# Binder Mutations at the Surface of a DUF86 Protein

The target was a DUF86 domain-containing protein from Cytophagales, possibly one domain of a longer chain.

Target sequence: MDNQEIINQHLVRIVDLLGEVLAQVKGMDYQTFESNEQVKDTVYENLQEIGQAADELTRHNTFPEDLEVIANLKNFNGATYNQVTETNHQMVFGVIQNDFEEIIDIITEHELYQNRLS

The binding site was mostly helical. It combined nonpolar residues (Val69, Phe76, Met91, Val92, Val95, Ile103) with asparagines at 72 and 75, a stretch from Tyr81 to Asn88 that ran into a loop, and an acidic patch (Asp99, Glu102, Glu109). A 94-residue minibinder lay along it, chiefly through its first helix.

Starting binder sequence: MRRFSRKSRRRRKLVRRLLRKFLQMLENLLEELKELKAIALEKAESGDELEEKVENLVDNVDNSKESYIASANKISELEDKVIDSIEEIRKALA

All structures and changes in binding described here were predicted, and none was measured. Every mutation was in the binder, and each mutant was made from and compared with the template, the best design up to that point.

## 1. Leu18Gly, Phe22Glu and Ile89Thr

This mutant came out far behind in the prediction and could not be placed reliably on the target. In the template, Leu18 lay against target Asn72, Val95, Asp99 and Ile103, Phe22 against Asn72, Asn75, Phe76 and Ala79, and Ile89, on the second helix, against Asn75. Each mutation removed nonpolar surface, and one put a charge beside target Phe76, but their effects could not be separated.

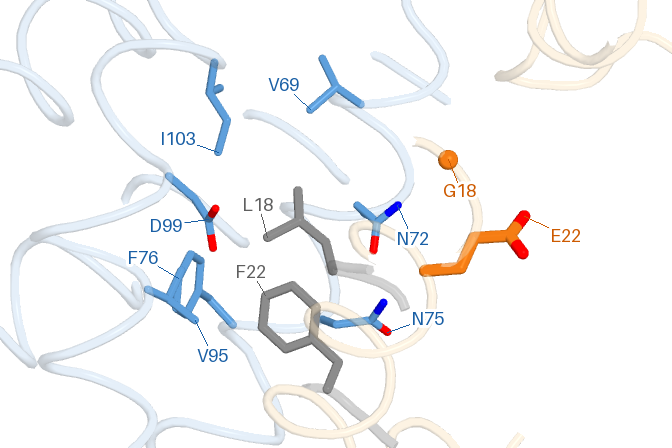
Phe22Glu and Leu18Gly overlaid on the template pose near target Asn72, Phe76 and Val95, with old side chains gray, new ones orange and target residues blue. These views use one predicted model apiece and draw its polar contacts as dashes; the text follows the consensus of the predictions, so the two can differ.

## 2. Leu18Arg, Gln24Lys and Leu78Lys

Predicted binding was greatly reduced, again without a dependable model of the complex. Gln24 had rested on target Met91, and Leu78, on the second helix, on target Tyr81. Long, charged side chains at these sites and at position 18 may have been costly to shield from water.

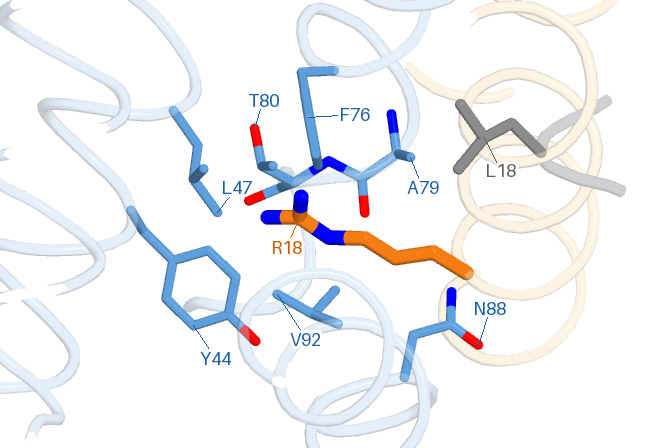
Leu18Arg overlaid on the template pose, with target Phe76, Ala79 and Val92.

## 3. Arg10Met, Asn28His and Glu32Gln

These mutations were predicted to impair binding. Position 10 only grazed target Glu102, before and after. Asn28 had contacted target Thr87 and hydrogen-bonded to Asn88, whereas histidine merely brushed Glu86. Gln32 exchanged a hydrogen bond to target Thr85 for one to the Glu86 backbone. Binder Met25 also lost its contact with Asn88, so a weaker hold on that loop residue was a plausible cause.

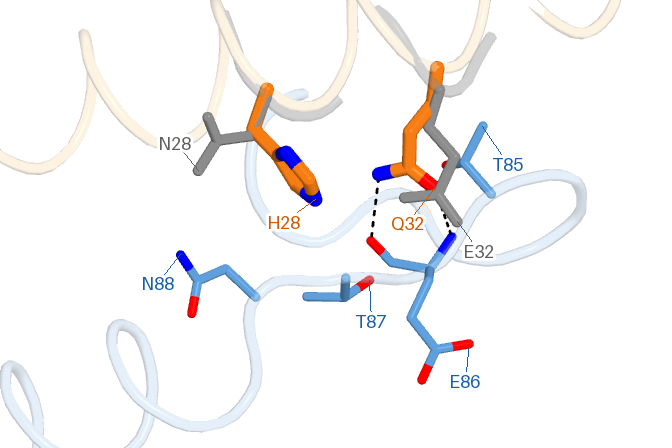
Glu32Gln and Asn28His beside target Thr85, Glu86, Thr87 and Asn88.

## 4. Arg17Glu, Met25Asn and Glu32Gln

A large predicted loss followed, and the binder's position became uncertain. Arg17 had formed salt bridges with target Asp99 and Glu102, which glutamate would be expected to repel. Met25 had reached target Ala79, Asn88, Met91 and Val92, a largely nonpolar surface ill suited to a short amide. Either change, or that at position 32, could have contributed.

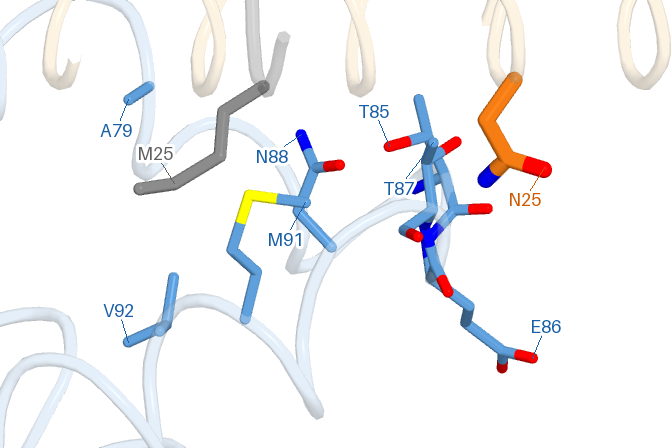
Met25Asn overlaid on the template pose, near target Asn88, Met91 and Val92.

## 5. Phe22Lys, Leu29Val and Leu57Met

The mutant fell far behind in the prediction, which gave no trustworthy binding arrangement. Lysine replaced the ring beside target Phe76 with a flexible, charged chain, and valine shortened the residue that had met target Tyr81. Leu57, in a loop, had no persistent target contact. Both failed replacements of Phe22 had introduced charge, though neither was tested alone.

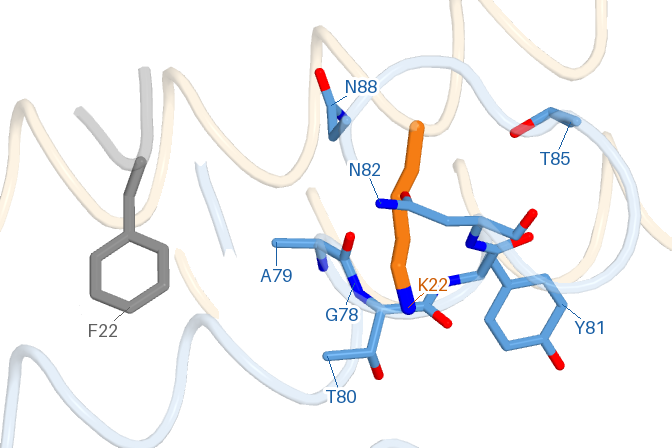
Phe22Lys overlaid on the template pose, with target Ala79, Tyr81 and Asn88.

## 6. Arg10Lys, Leu26Phe and Leu50Lys

Predicted binding was improved, and this mutant became the template. Leu26 had covered target Gly78 and Ala79; phenylalanine retained both and extended to Asn75. Such small target residues plausibly left room for a broad ring. Lys10 still only skimmed target Glu102, and loop position 50 remained without lasting contact. Binder Leu29 meanwhile shifted from target Tyr81 to Val84. Phe26 offered the most direct explanation, although its contribution was not isolated.

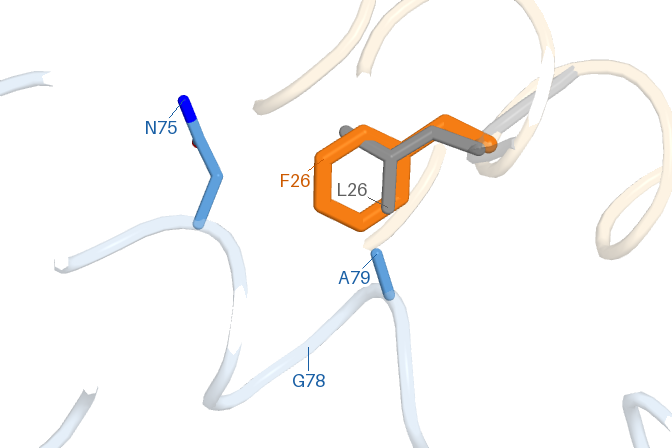
Leu26Phe against target Asn75, Gly78 and Ala79.

## 7. Glu32Asp

This mutation gave a predicted gain and was carried forward in the template. Glu32, near the end of the interface on the first helix, had by now come to rest against target Val84. Aspartate instead met Thr85 and Thr87 and hydrogen-bonded to the latter. Binder Leu29 gained target Tyr81 and Thr87, and Leu33 gained Thr85, although Phe22 and Met25 lost some contacts. With the charge unchanged, the shorter side chain apparently fitted the threonines better.

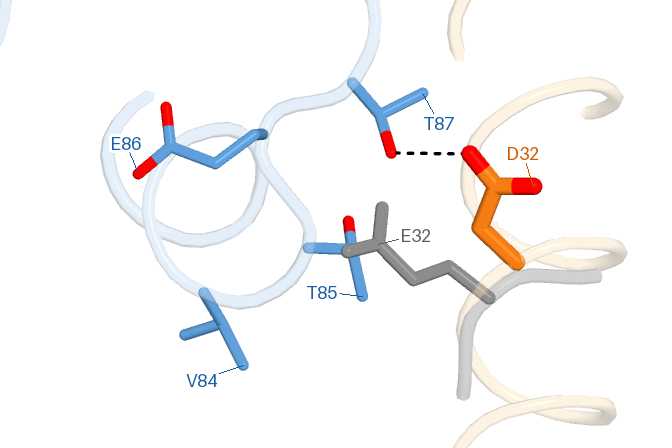
Glu32Asp beside target Val84, Thr85 and Thr87.

## 8. Lys21Glu, Phe22Leu and Leu78Ile

Predicted binding was reduced. Lys21 had formed a salt bridge with target Asp99, and glutamate put a like charge there instead. Leu22 still reached target Asn75 and Phe76 and added Asn72, while Ile78 stayed on Tyr81. Binder Arg17 lost its salt bridge to Glu102. Repulsion was a likely contributor, but the missing aromatic ring may also have mattered.

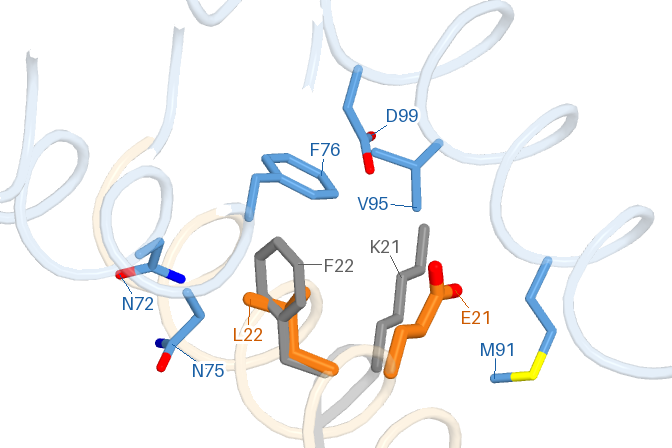
Phe22Leu and Lys21Glu near target Asn75, Phe76 and Asp99.

## 9. Phe22Ser

Serine was predicted to impair binding. It kept the contact with target Asn75 but no longer reached Phe76. Binder Met25 picked up Phe76 and Ala79, while Leu19 lost its contact with target Asn72, including a backbone hydrogen bond. A small polar residue appeared unable to stand in for the ring.

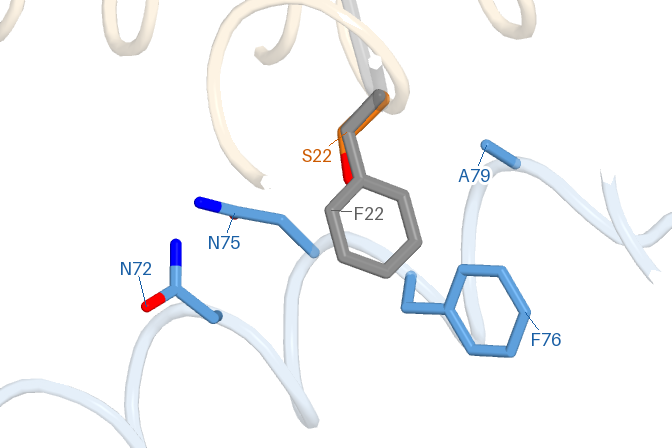
Phe22Ser beside target Asn72, Asn75 and Phe76.

## 10. Leu14Arg, Met25Asn and Lys81Met

The predicted loss was large, and the binder shifted on the target. Where Leu14 had leaned on target Glu102, arginine formed salt bridges with Glu102 and Glu109 and touched Ile106. However, Asn25 kept only target Met91, giving up Asn88 and Val92, and binder Met81 left the target's Tyr81. Arg17 also lost target Asp99. The new charge pairs, including one between binder Arg11 and target Asp66, evidently did not compensate.

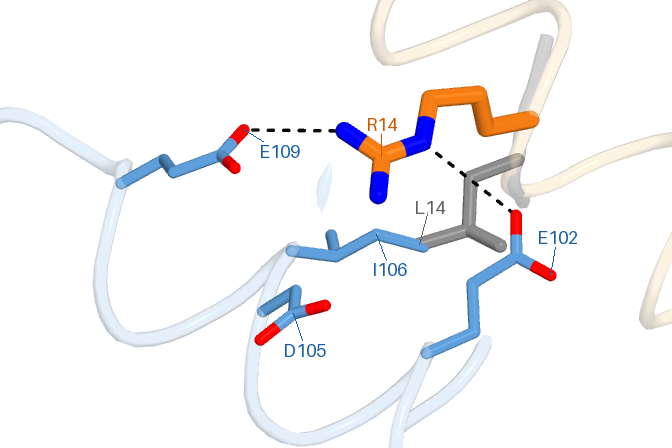
Leu14Arg near target Glu102, Ile106 and Glu109, with the old binder overlaid on the new pose.

## 11. Phe22Tyr

Tyrosine came out far behind in the prediction. Its ring still met target Asn75 and Phe76 and added Asn72, but binder Leu19 lost its backbone hydrogen bond to Asn72, Leu33 left target Thr85, and Lys81 left target Tyr81. The added hydroxyl may have been crowded or lacked a partner, though the contacts did not fully explain so large an effect.

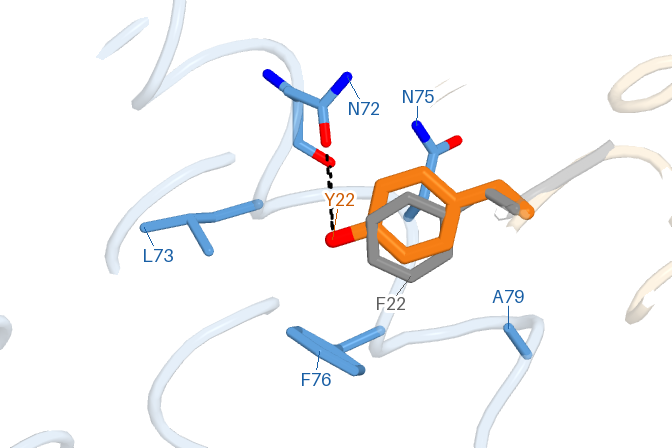
Phe22Tyr among target Asn72, Asn75 and Phe76.

## 12. Phe26Tyr

Predicted binding was reduced. In this template Phe26 contacted target Asn75; tyrosine hydrogen-bonded to that residue, including its backbone, and also covered Gly78 and Ala79. Further along, binder Leu29, Leu33 and Lys81 lost target Thr87, Thr85 and Tyr81, respectively. The local bonds may have come at the expense of the fit at that end.

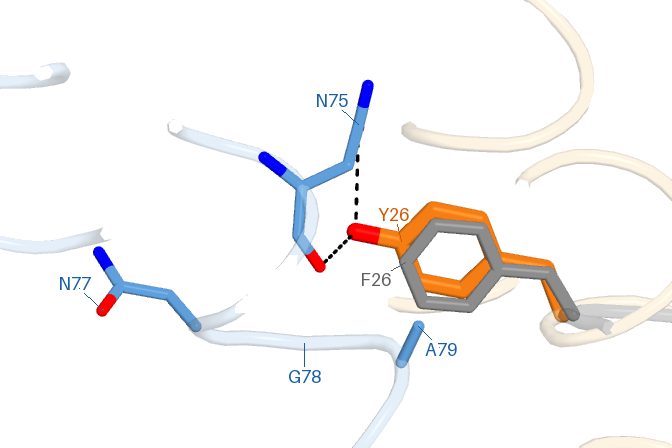
Phe26Tyr beside target Asn75, Gly78 and Ala79.

## 13. Leu18Ser

Predicted binding was essentially unchanged, and the template was retained. Leucine had contacted target Asn72, Asp99 and Ile103, whereas serine only brushed Asn72. Binder Arg17 lost its salt bridge to Glu102 and Leu19 its hydrogen bond to Asn72, while Phe22 gained Asn72. Despite its central location, the leucine side chain seemed dispensable here.

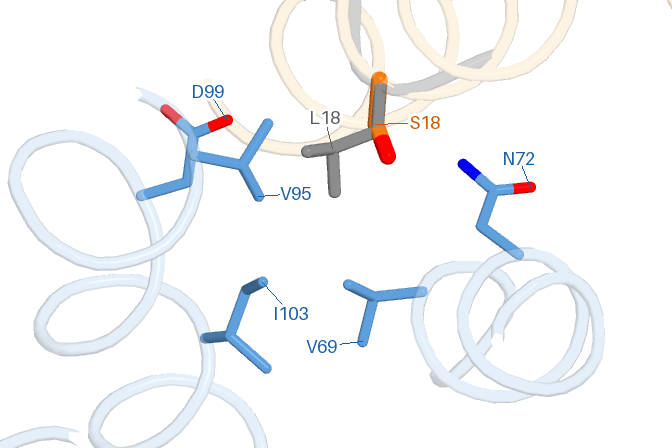
Leu18Ser near target Asn72, Asp99 and Ile103.

## 14. Leu14Met

This mutation produced a predicted loss. Methionine kept target Glu102 and extended to Ile103, while binder Leu18 exchanged Asp99 and Ile103 for Val95. Binder Arg11 gained a salt bridge to target Glu109, and Leu29 lost Thr87. These mixed changes offered no clear explanation.

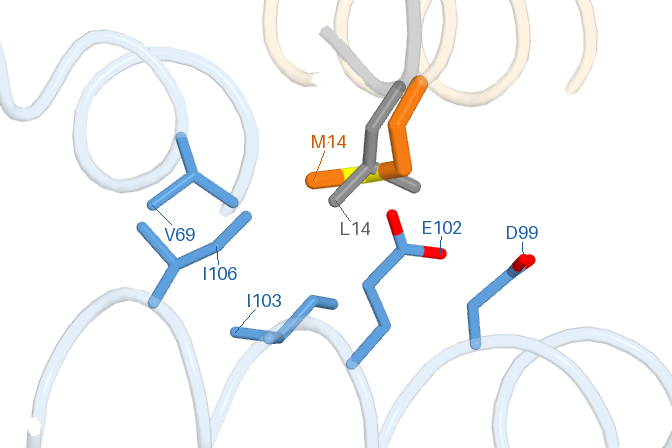
Leu14Met beside target Glu102 and Ile103.

## 15. Val15Thr, Lys21Met and Leu29Gln

Together these were predicted to impair binding. Thr15 kept target Glu68 and the backbone hydrogen bond to Asn72 but lost nonpolar Val69. Met21 traded the Asp99 salt bridge for contact with target Met91 and Val95. Gln29 left target Tyr81 and Thr87 to hydrogen-bond with the backbone of Gly78 and Ala79. Each mutation gave up an existing interaction, and none could be singled out.

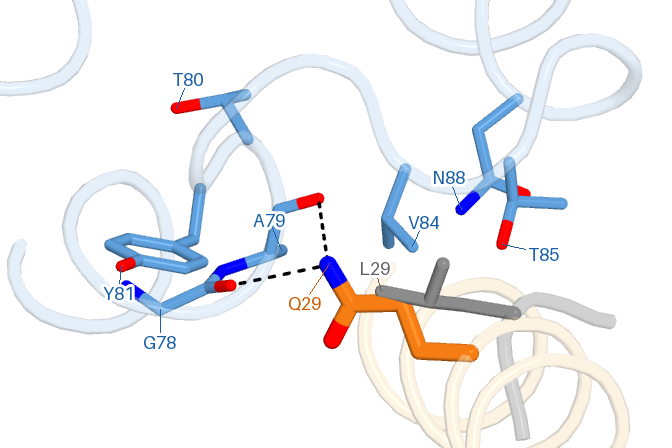
Leu29Gln near target Gly78, Ala79 and Tyr81.

## 16. Leu14Phe

Phenylalanine left predicted binding about the same and was not carried forward. The ring spread beyond target Glu102 to Asp99, Ile103 and Ile106. Binder Arg17 lost its salt bridges to Asp99 and Glu102, while Arg11 gained bridges to Glu102 and Glu109. The gains and losses may have cancelled.

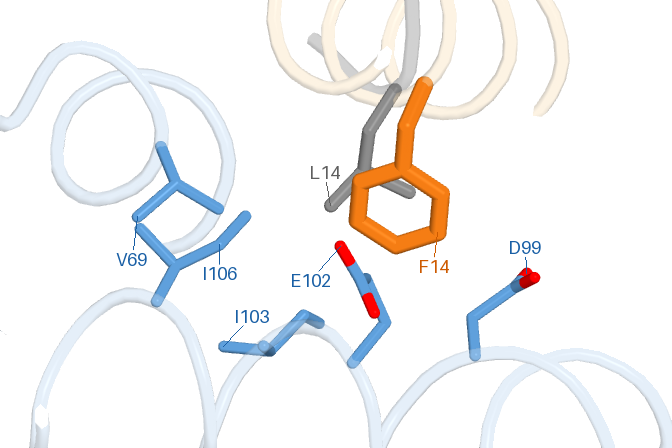
Leu14Phe against target Asp99, Glu102, Ile103 and Ile106.

## 17. Leu18Asn

Asparagine came out behind in the prediction. It hydrogen-bonded to target Asn72 and Asp99 but no longer met Ile103, and binder Arg17, Leu19 and Leu29 lost interactions with target Glu102, Asn72 and Tyr81, respectively. Since serine was tolerated, removing leucine was an insufficient explanation. The larger amide may have paid more for leaving water than its bonds returned.

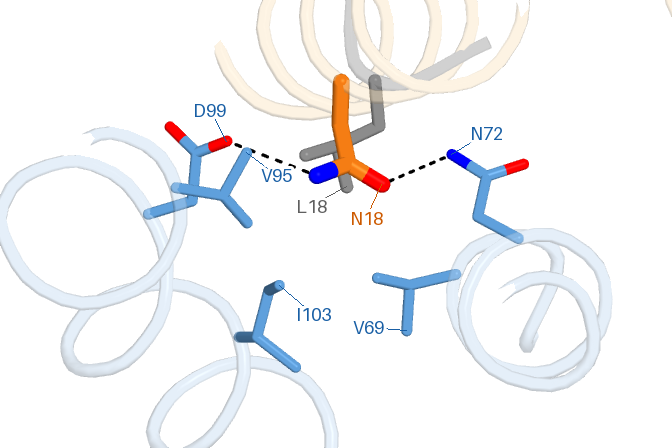
Leu18Asn near target Asn72, Asp99 and Ile103.

## The final design

The best design was mutant 7, which carried Arg10Lys, Leu26Phe, Glu32Asp and Leu50Lys. It came out far ahead of the starting binder in the prediction, with a confidently modelled interface.

Final binder sequence: MRRFSRKSRKRRKLVRRLLRKFLQMFENLLEDLKELKAIALEKAESGDEKEEKVENLVDNVDNSKESYIASANKISELEDKVIDSIEEIRKALA

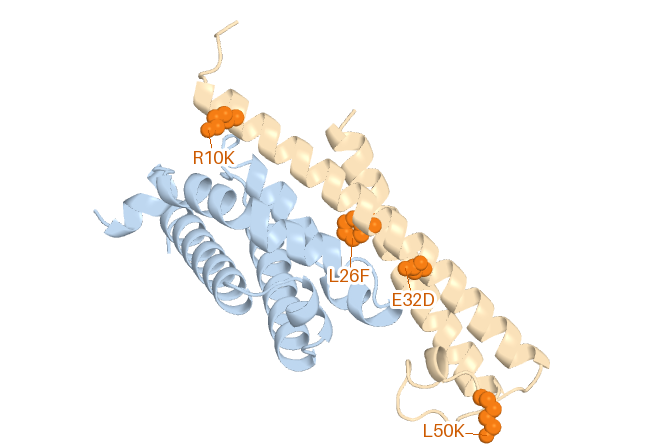
The final complex, with the target pale blue, the binder pale orange and side chains differing from the start shown as orange spheres.

## What the predictions favored

The interface was carried mainly by the binder's first helix. At its centre, the predictions favored phenylalanine over serine or tyrosine at 22, against target Asn75 and Phe76, and over tyrosine at 26, beside Asn75. The clearest isolated gain came from a short acidic residue, Asp32, facing target Thr85 and Thr87.

Evidence from combined mutations was less certain. It favored nonpolar Val15, Met25 and Leu29 against target Val69, Met91 and Tyr81, respectively, Asn28 bonded to target Asn88, and basic residues at 17 and 21 facing the acidic patch. Leucine served at 14 and 18, with Phe14 and Ser18 about equivalent.

The predictions disfavored Met14 and Asn18, as well as mutants with a charge at 22, asparagine at 25 or acidic residues opposite target Asp99. New hydrogen bonds or salt bridges did not ensure a predicted gain, and were often accompanied by lost contacts elsewhere along the helix.